The target is a flagellar biosynthesis/type III secretory pathway chaperone from Methylococcaceae.

Target sequence: MIEKTFPLIEKQILSVLPLVESLYRQLNQEAENLKQTPQAELIGFIASNKNQLVEQMERVNRQLGELLALEKLPHNREGMSLCLQRAEAAGFSTSEATRSWAQVVRLSADCKALNERNGACIDLLSRHAKRSLQIIKGKPQIGNTYGPDGIAKADYLGRPLISV

Starting binder sequence: MSKKLIKILIITQFIFFIILYFFYGPDEGKEEYIKRRKEKYKERIKNTLPEDLQKEALEIIDKI

Modelled complex:
Amino acid sequence: MIEKTFPLIEKQILSVLPLVESLYRQLNQEAENLKQTPQAELIGFIASNKNQLVEQMERVNRQLGELLALEKLPHNREGMSLCLQRAEAAGFSTSEATRSWAQVVRLSADCKALNERNGACIDLLSRHAKRSLQIIKGKPQIGNTYGPDGIAKADYLGRPLISV
Amino acid sequence: MSKKLIKILIITQFIFFIILYFFYGPDEGKEEYIKRRKEKYKERIKNTLPEDLQKEALEIIDKI
């Protein structure tokens, strides 16, 4: 079984590495745009690119799951490790697949961290805090002092920046 | 940025976390991971999006 499944698994690993690399680049471009004045058209274009990459990665993920199932291995990190061990025991050279998979795992963790940071940045921007920064220094929006129950909005008065 | 674009970005980021589970391989079980991310993203949607966009976004998250 492994003699037929390992070549296919290696092909999938090698095919997904450039997809994760591209996703990492798209997430970095998103992060840079969010740090500056965000351009909605560019951010929307990046989101479309990310969705296309995710669709391709999901297809690879399904195929890896099916191949691991033929080997009666779980679709997770342990299953992949055992698969590579079986291939090596059967006489395959696994060094390229192992190295490439380690890169996929590492880049995916980096993508996760960027996705979290970009999400936090988006949430901050959506609270209109950036639009209030120049106003906060001298002219807060007073019309919203307290709601009917006396709860004030956070940072309504703003915090002065260190220097001018 | 429009609130509709923010909804799309939030949903896209949730899908990324689900797909990335299979590649970065956390020790947490798949079902526990997905449940935790759904709860986090439902709260995020309620805190970030206006009410008219929340219903659609929450339905999409639940289906995934």

All structures and binding effects described here are computed predictions, not experimental measurements.

The first trial edits binder Phe23 to Leu, replacing a ring that nestles among the target's Val16, Met57, Asn61, Trp101 and Val104. The variant underperforms the parent sequence in silico by a wide margin. No reliable pose emerges, but leucine is probably too small to fill this mostly hydrophobic pocket.

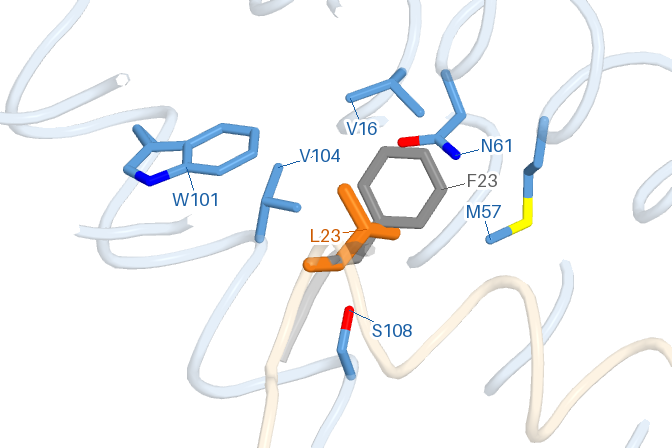
Phe23 to Leu near target Met57, Trp101 and Val104, with the old side chain gray, the new one orange and target residues blue. In every panel, a dashed line is a polar contact in that particular model; the text counts only contacts that most of the models share.

Binder Arg44, on the second helix, lies against target Gly119 and Asp123, hydrogen bonding to the former's backbone and forming a salt bridge with the latter. With Arg44 to His, the design underperforms badly in silico. Its placement is uncertain; histidine, shorter and mostly neutral, presumably cannot supply arginine's reach and charge.

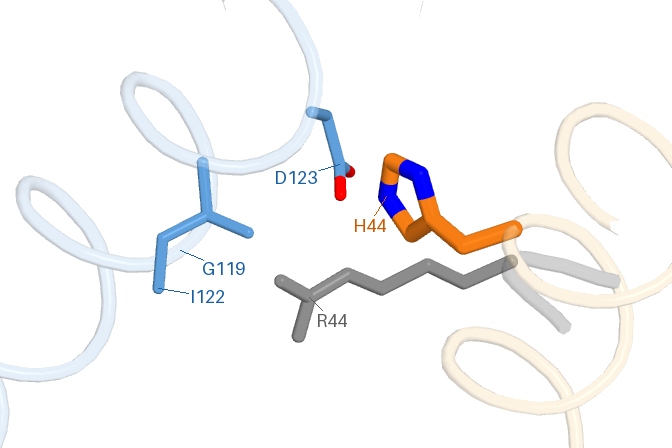
Arg44 to His, laid onto the parent's pose, beside target Gly119 and Asp123.

Next comes Gly25 to Glu, in a binder loop that only grazes target Arg77. This underperforms heavily in silico and yields no dependable pose. So slight a contact does not explain the loss, though the loop may need a backbone shape that glycine adopts easily.

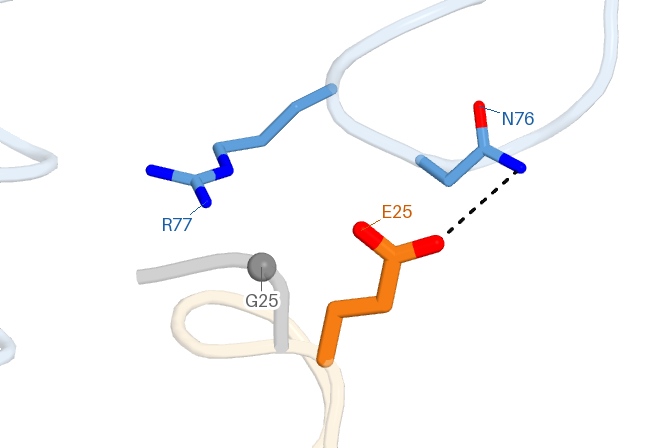
Gly25 to Glu near target Asn76 and Arg77.

Phe23 to Thr puts a small polar side chain at the binder position enclosed by target Val16, Met57, Asn61, Trp101 and Val104. In silico, it greatly underperforms the parent sequence. The binder shifts and Thr23 merely brushes target Asn61 and Arg77, suggesting that the ring holds the helix in place.

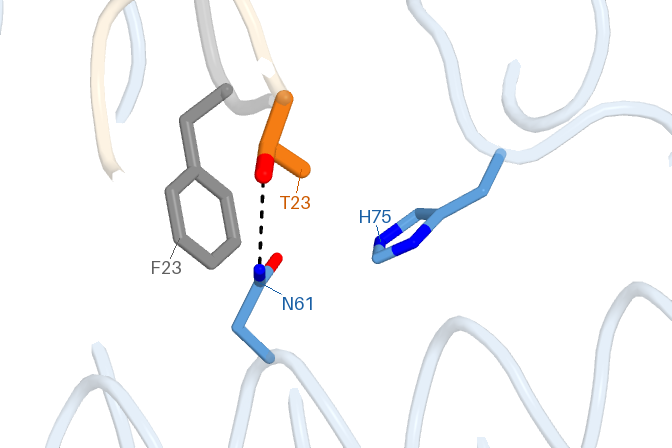
Phe23 to Thr, with the old binder laid onto the new pose, near target Asn61 and His75.

Binder Leu5 rests on target Ala40 and Ile43, and the edit here is Leu5 to Tyr. The result underperforms sharply in silico. Tyrosine keeps Ala40 but trades Ile43 for Gly44, so the larger ring likely fits this patch less snugly.

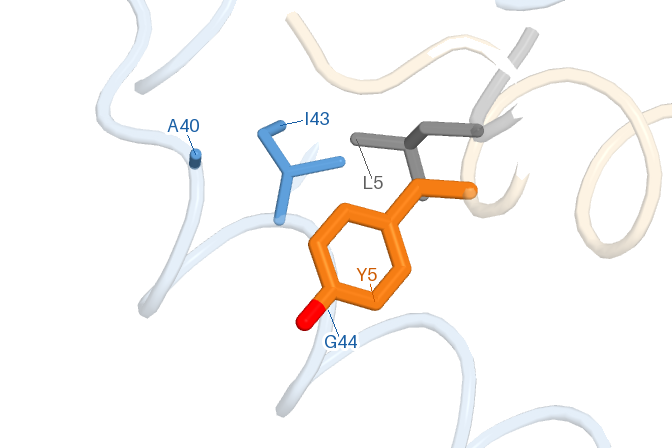
Leu5 to Tyr with target Ala40, Ile43 and Gly44.

Leu9 to Glu introduces a charge where the binder meets target Ile43 and Ile122. This variant falls far behind, underperforming the parent sequence in silico. Glu9 forms a salt bridge with target Lys50, but leaves both isoleucines and sits near the like-charged Glu30. Binder Gln13 also loses its hold on target Asn115. The new ion pair apparently cannot repay these costs.

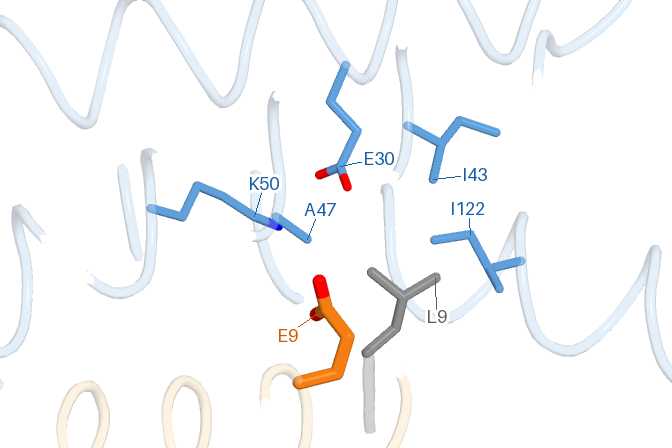
Leu9 to Glu among target Glu30, Ile43, Lys50 and Ile122.

Arg44 to Trp offers a large aromatic in place of the binder's links to target Gly119 and Asp123. It underperforms severely in silico, with no trustworthy pose. Taken with histidine, this suggests that the site needs a long, positively charged hydrogen-bond donor, which bulk cannot replace.

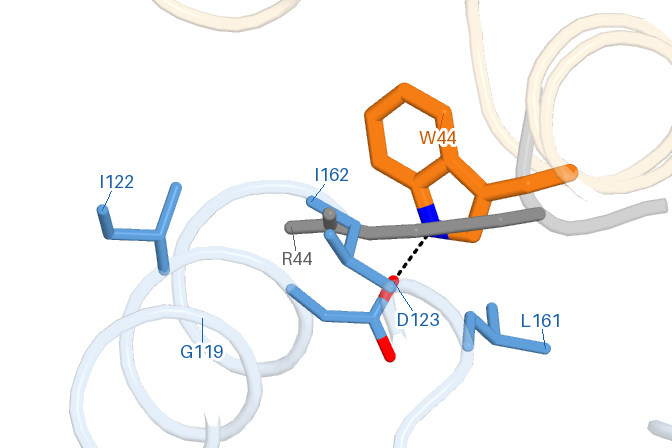
Arg44 to Trp near target Gly119, Ile122 and Asp123.

Phe23 to Glu swaps the binder's ring for an acid in the pocket lined by target Met57, Trp101 and Val104. In silico the design underperforms by a long way. The prediction settles on no clear pose, plausibly because the ring's packing is gone and burying a charge is costly.

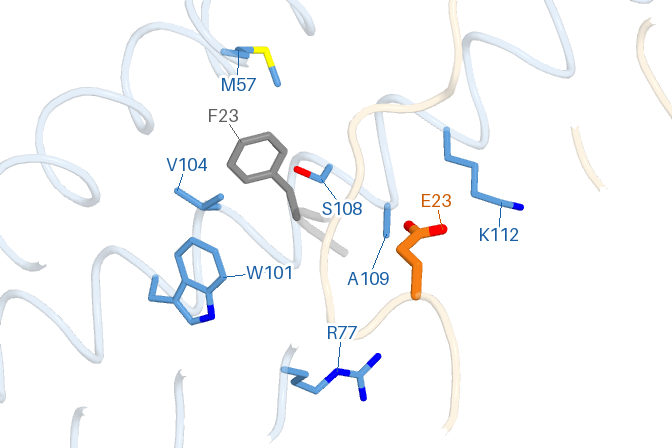
Phe23 to Glu, laid onto the parent's pose, near target Met57, Trp101 and Val104.

Binder Ile15 makes only glancing contact with target Val54. The edit Ile15 to Lys outperforms the parent sequence in silico and is carried forward. Lysine lies properly against Val54, perhaps because its long carbon chain reaches the valine while its charge stays in water. Elsewhere, binder Lys3 gains a hydrogen bond to target Ser126, and binder Ile19 picks up target Asn61.

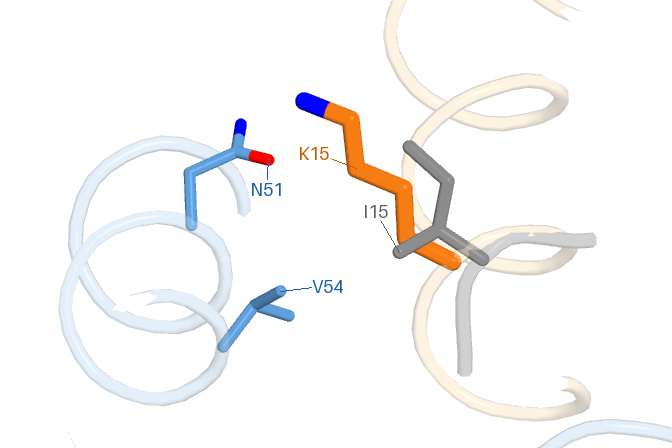
Ile15 to Lys beside target Asn51 and Val54.

Ile19 to Val trims a binder side chain that now touches target Met57, Glu58 and Asn61. It outperforms in silico, so the parent sequence now carries Lys15 and Val19. Valine retains Met57 and Glu58 and gives up Asn61. The contacts offer no clear reason for the gain.

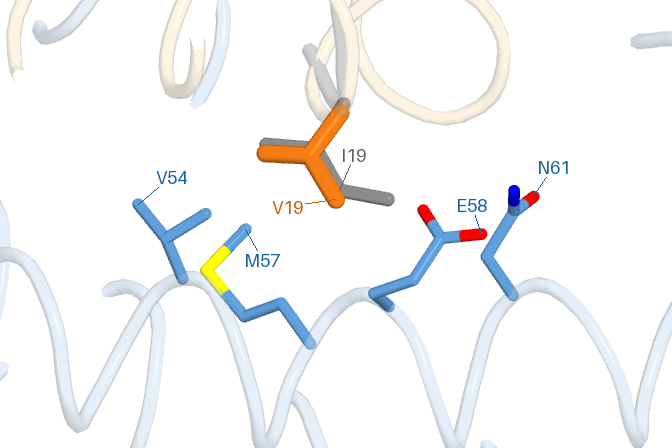
Ile19 to Val with target Val54, Met57, Glu58 and Asn61.

Tyr24 to Phe removes the hydroxyl from a binder residue that leans on target Ser108, Ala109 and Lys112 and makes a backbone hydrogen bond with Arg77. The variant matches the parent sequence in silico, more or less, and is not kept. Phenylalanine preserves all but the Ala109 contact, although binder Leu20 slips off Ser108 and Lys112. The hydroxyl seems dispensable.

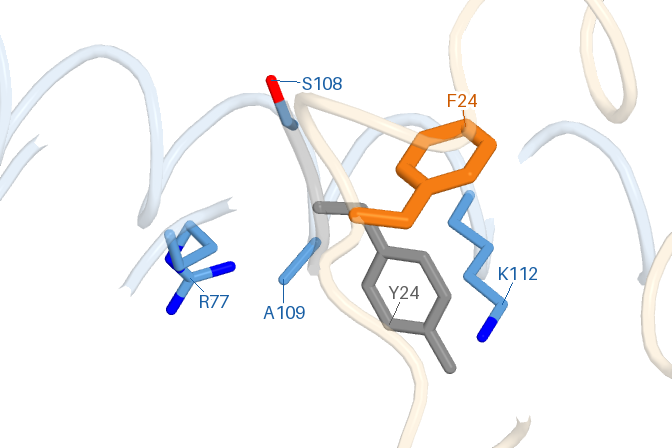
Tyr24 to Phe near target Arg77, Ser108, Ala109 and Lys112.

Binder Ile8 just skims target Ala47. After Ile8 to Ala, performance in silico is about level, and the parent sequence stands. Alanine has no lasting target contact, while binder Ile6 and Thr48 pick up target Ser126. Position 8 probably contributes little to the interface.

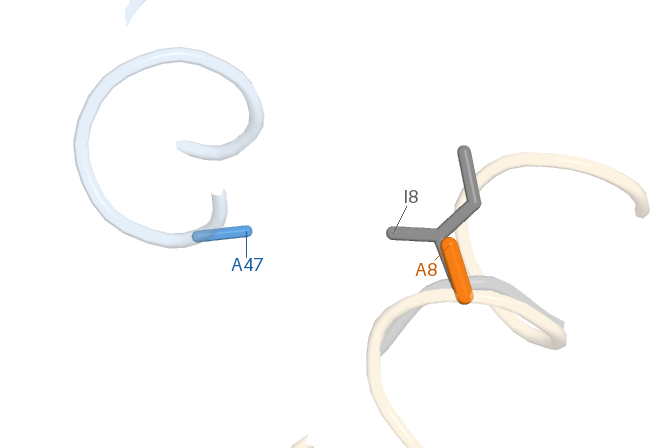
Ile8 to Ala opposite target Ala47.

Phe23 to Ile tries a branched hydrophobic residue where the binder's ring touches target Val16, Met57, Val60, Asn61, Trp101 and Val104. It underperforms drastically in silico. Isoleucine reaches only Trp101 and Val104, and neighbouring binder Phe22 loses target Leu64 and Leu68. As with leucine, hydrophobicity alone seems insufficient without the ring's size and flat shape.

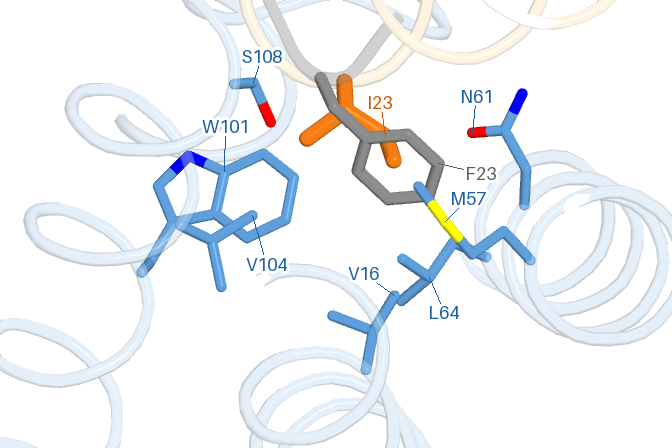
Phe23 to Ile among target Val16, Met57, Asn61, Trp101 and Val104.

Leu9 to Gln places a neutral polar group at the binder's contact with target Ile43 and Ile122. The design underperforms the parent sequence in silico. Glutamine hydrogen bonds to target Glu30 and Lys50 and keeps Ile122, but loses Ile43, while binder Leu5 leaves target Ala40. Both polar replacements suggest that hydrophobic packing matters more here, with glutamine's milder loss perhaps reflecting the absence of charge repulsion.

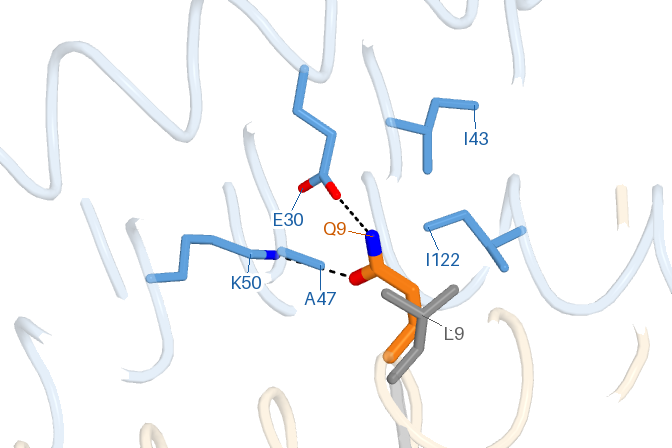
Leu9 to Gln among target Glu30, Ile43, Lys50 and Ile122.

Binder Arg37 forms a salt bridge with target Glu116 while sitting close to the positive Lys112. Arg37 to His performs comparably to the parent sequence in silico and is not adopted. Histidine drops the bridge and scarcely meets Lys112, so lost attraction and relieved repulsion may cancel.

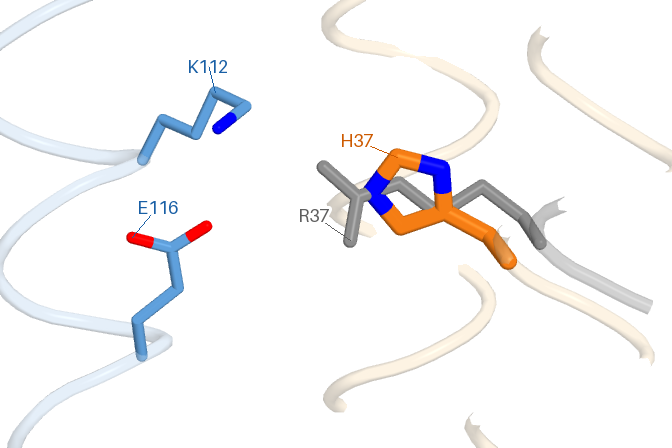
Arg37 to His near target Lys112 and Glu116.

Val19 to His changes the binder residue lying against target Met57 and Glu58. This edit outperforms in silico and joins Lys15 in the parent sequence. Histidine contacts Glu58 and Val54, releasing Met57. Binder Lys15 takes over from Thr12 in hydrogen bonding to target Asn51, and binder Leu20 moves from target Ser108 to Val54. Since both the smaller valine and the more polar histidine bring gains, the benefit may come from how the helix settles rather than from side-chain size.

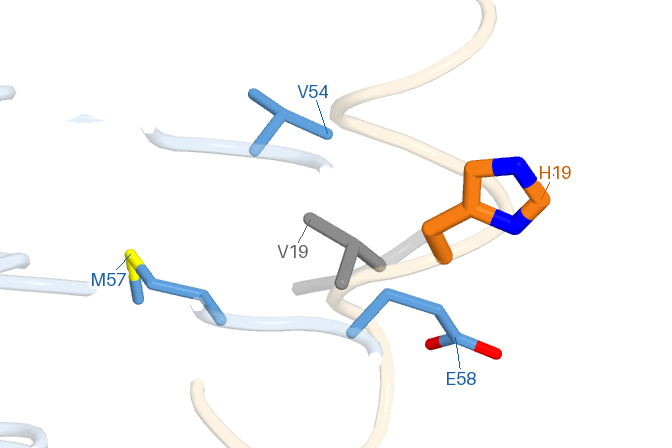
Val19 to His with target Val54, Met57 and Glu58.

Binder Phe22 spreads across target Asn61, Leu64, Leu68, His75, Asn76, Met80 and Trp101. With Phe22 to Asn, the design underperforms in silico. Asparagine holds no stable contact, the binder shifts, and its Lys15 loses the hydrogen bond to target Asn51. A small polar group likely cannot cover this broad, largely hydrophobic surface.

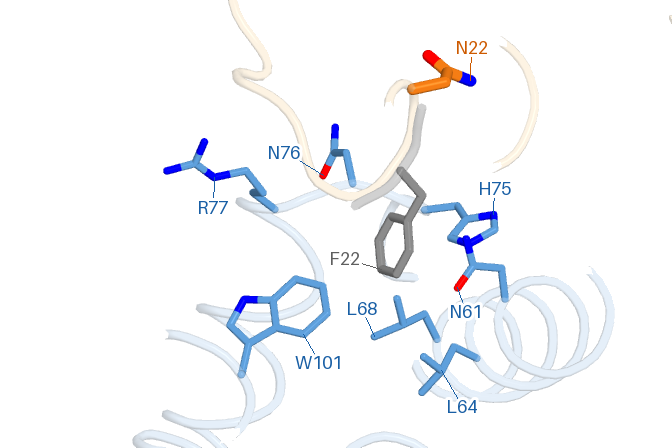
Phe22 to Asn near target Leu64, Leu68, His75 and Trp101.

The best design carries Ile15 to Lys and Ile19 to His, the latter by way of valine. It far outperforms the starting binder in silico, and its interface is predicted with confidence.

Final binder sequence: MSKKLIKILIITQFKFFIHLYFFYGPDEGKEEYIKRRKEKYKERIKNTLPEDLQKEALEIIDKI

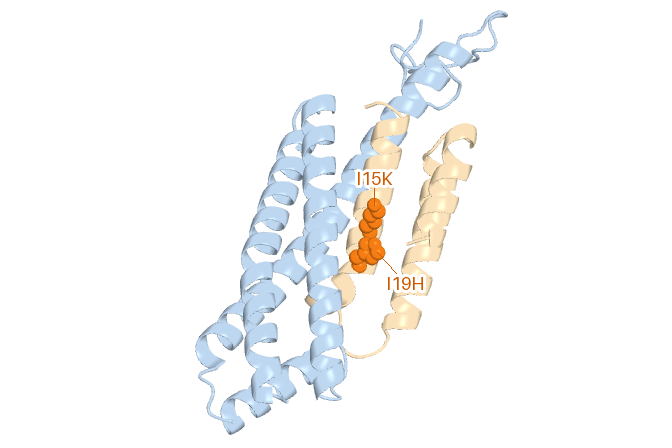
The whole final complex, with the target pale blue, the binder pale orange and side chains that differ from the start as orange spheres.

For this target, the predictions favor a binder helix anchored by two aromatic rings: Phe23 in the pocket formed by target Val16, Met57, Trp101 and Val104, and Phe22 across target Leu64, Leu68 and Met80. They also favor leucines at binder positions 5 and 9 against target Ile43, arginine at 44 paired with target Asp123, and glycine at 25. Binder Phe16, Phe17 and Leu20 add modelled packing but were never varied.

The predicted gains lie beside target Asn51, Val54 and Glu58, where binder Lys15 and His19 combine packing with polar character. Binder positions 8, 24 and 37 tolerate the edits tried. The predictions argue against smaller or polar replacements for the two anchoring rings, tyrosine at binder position 5, histidine or tryptophan at 44, glutamate at 25, and trading Leu9's hydrophobic contacts for polar bonds.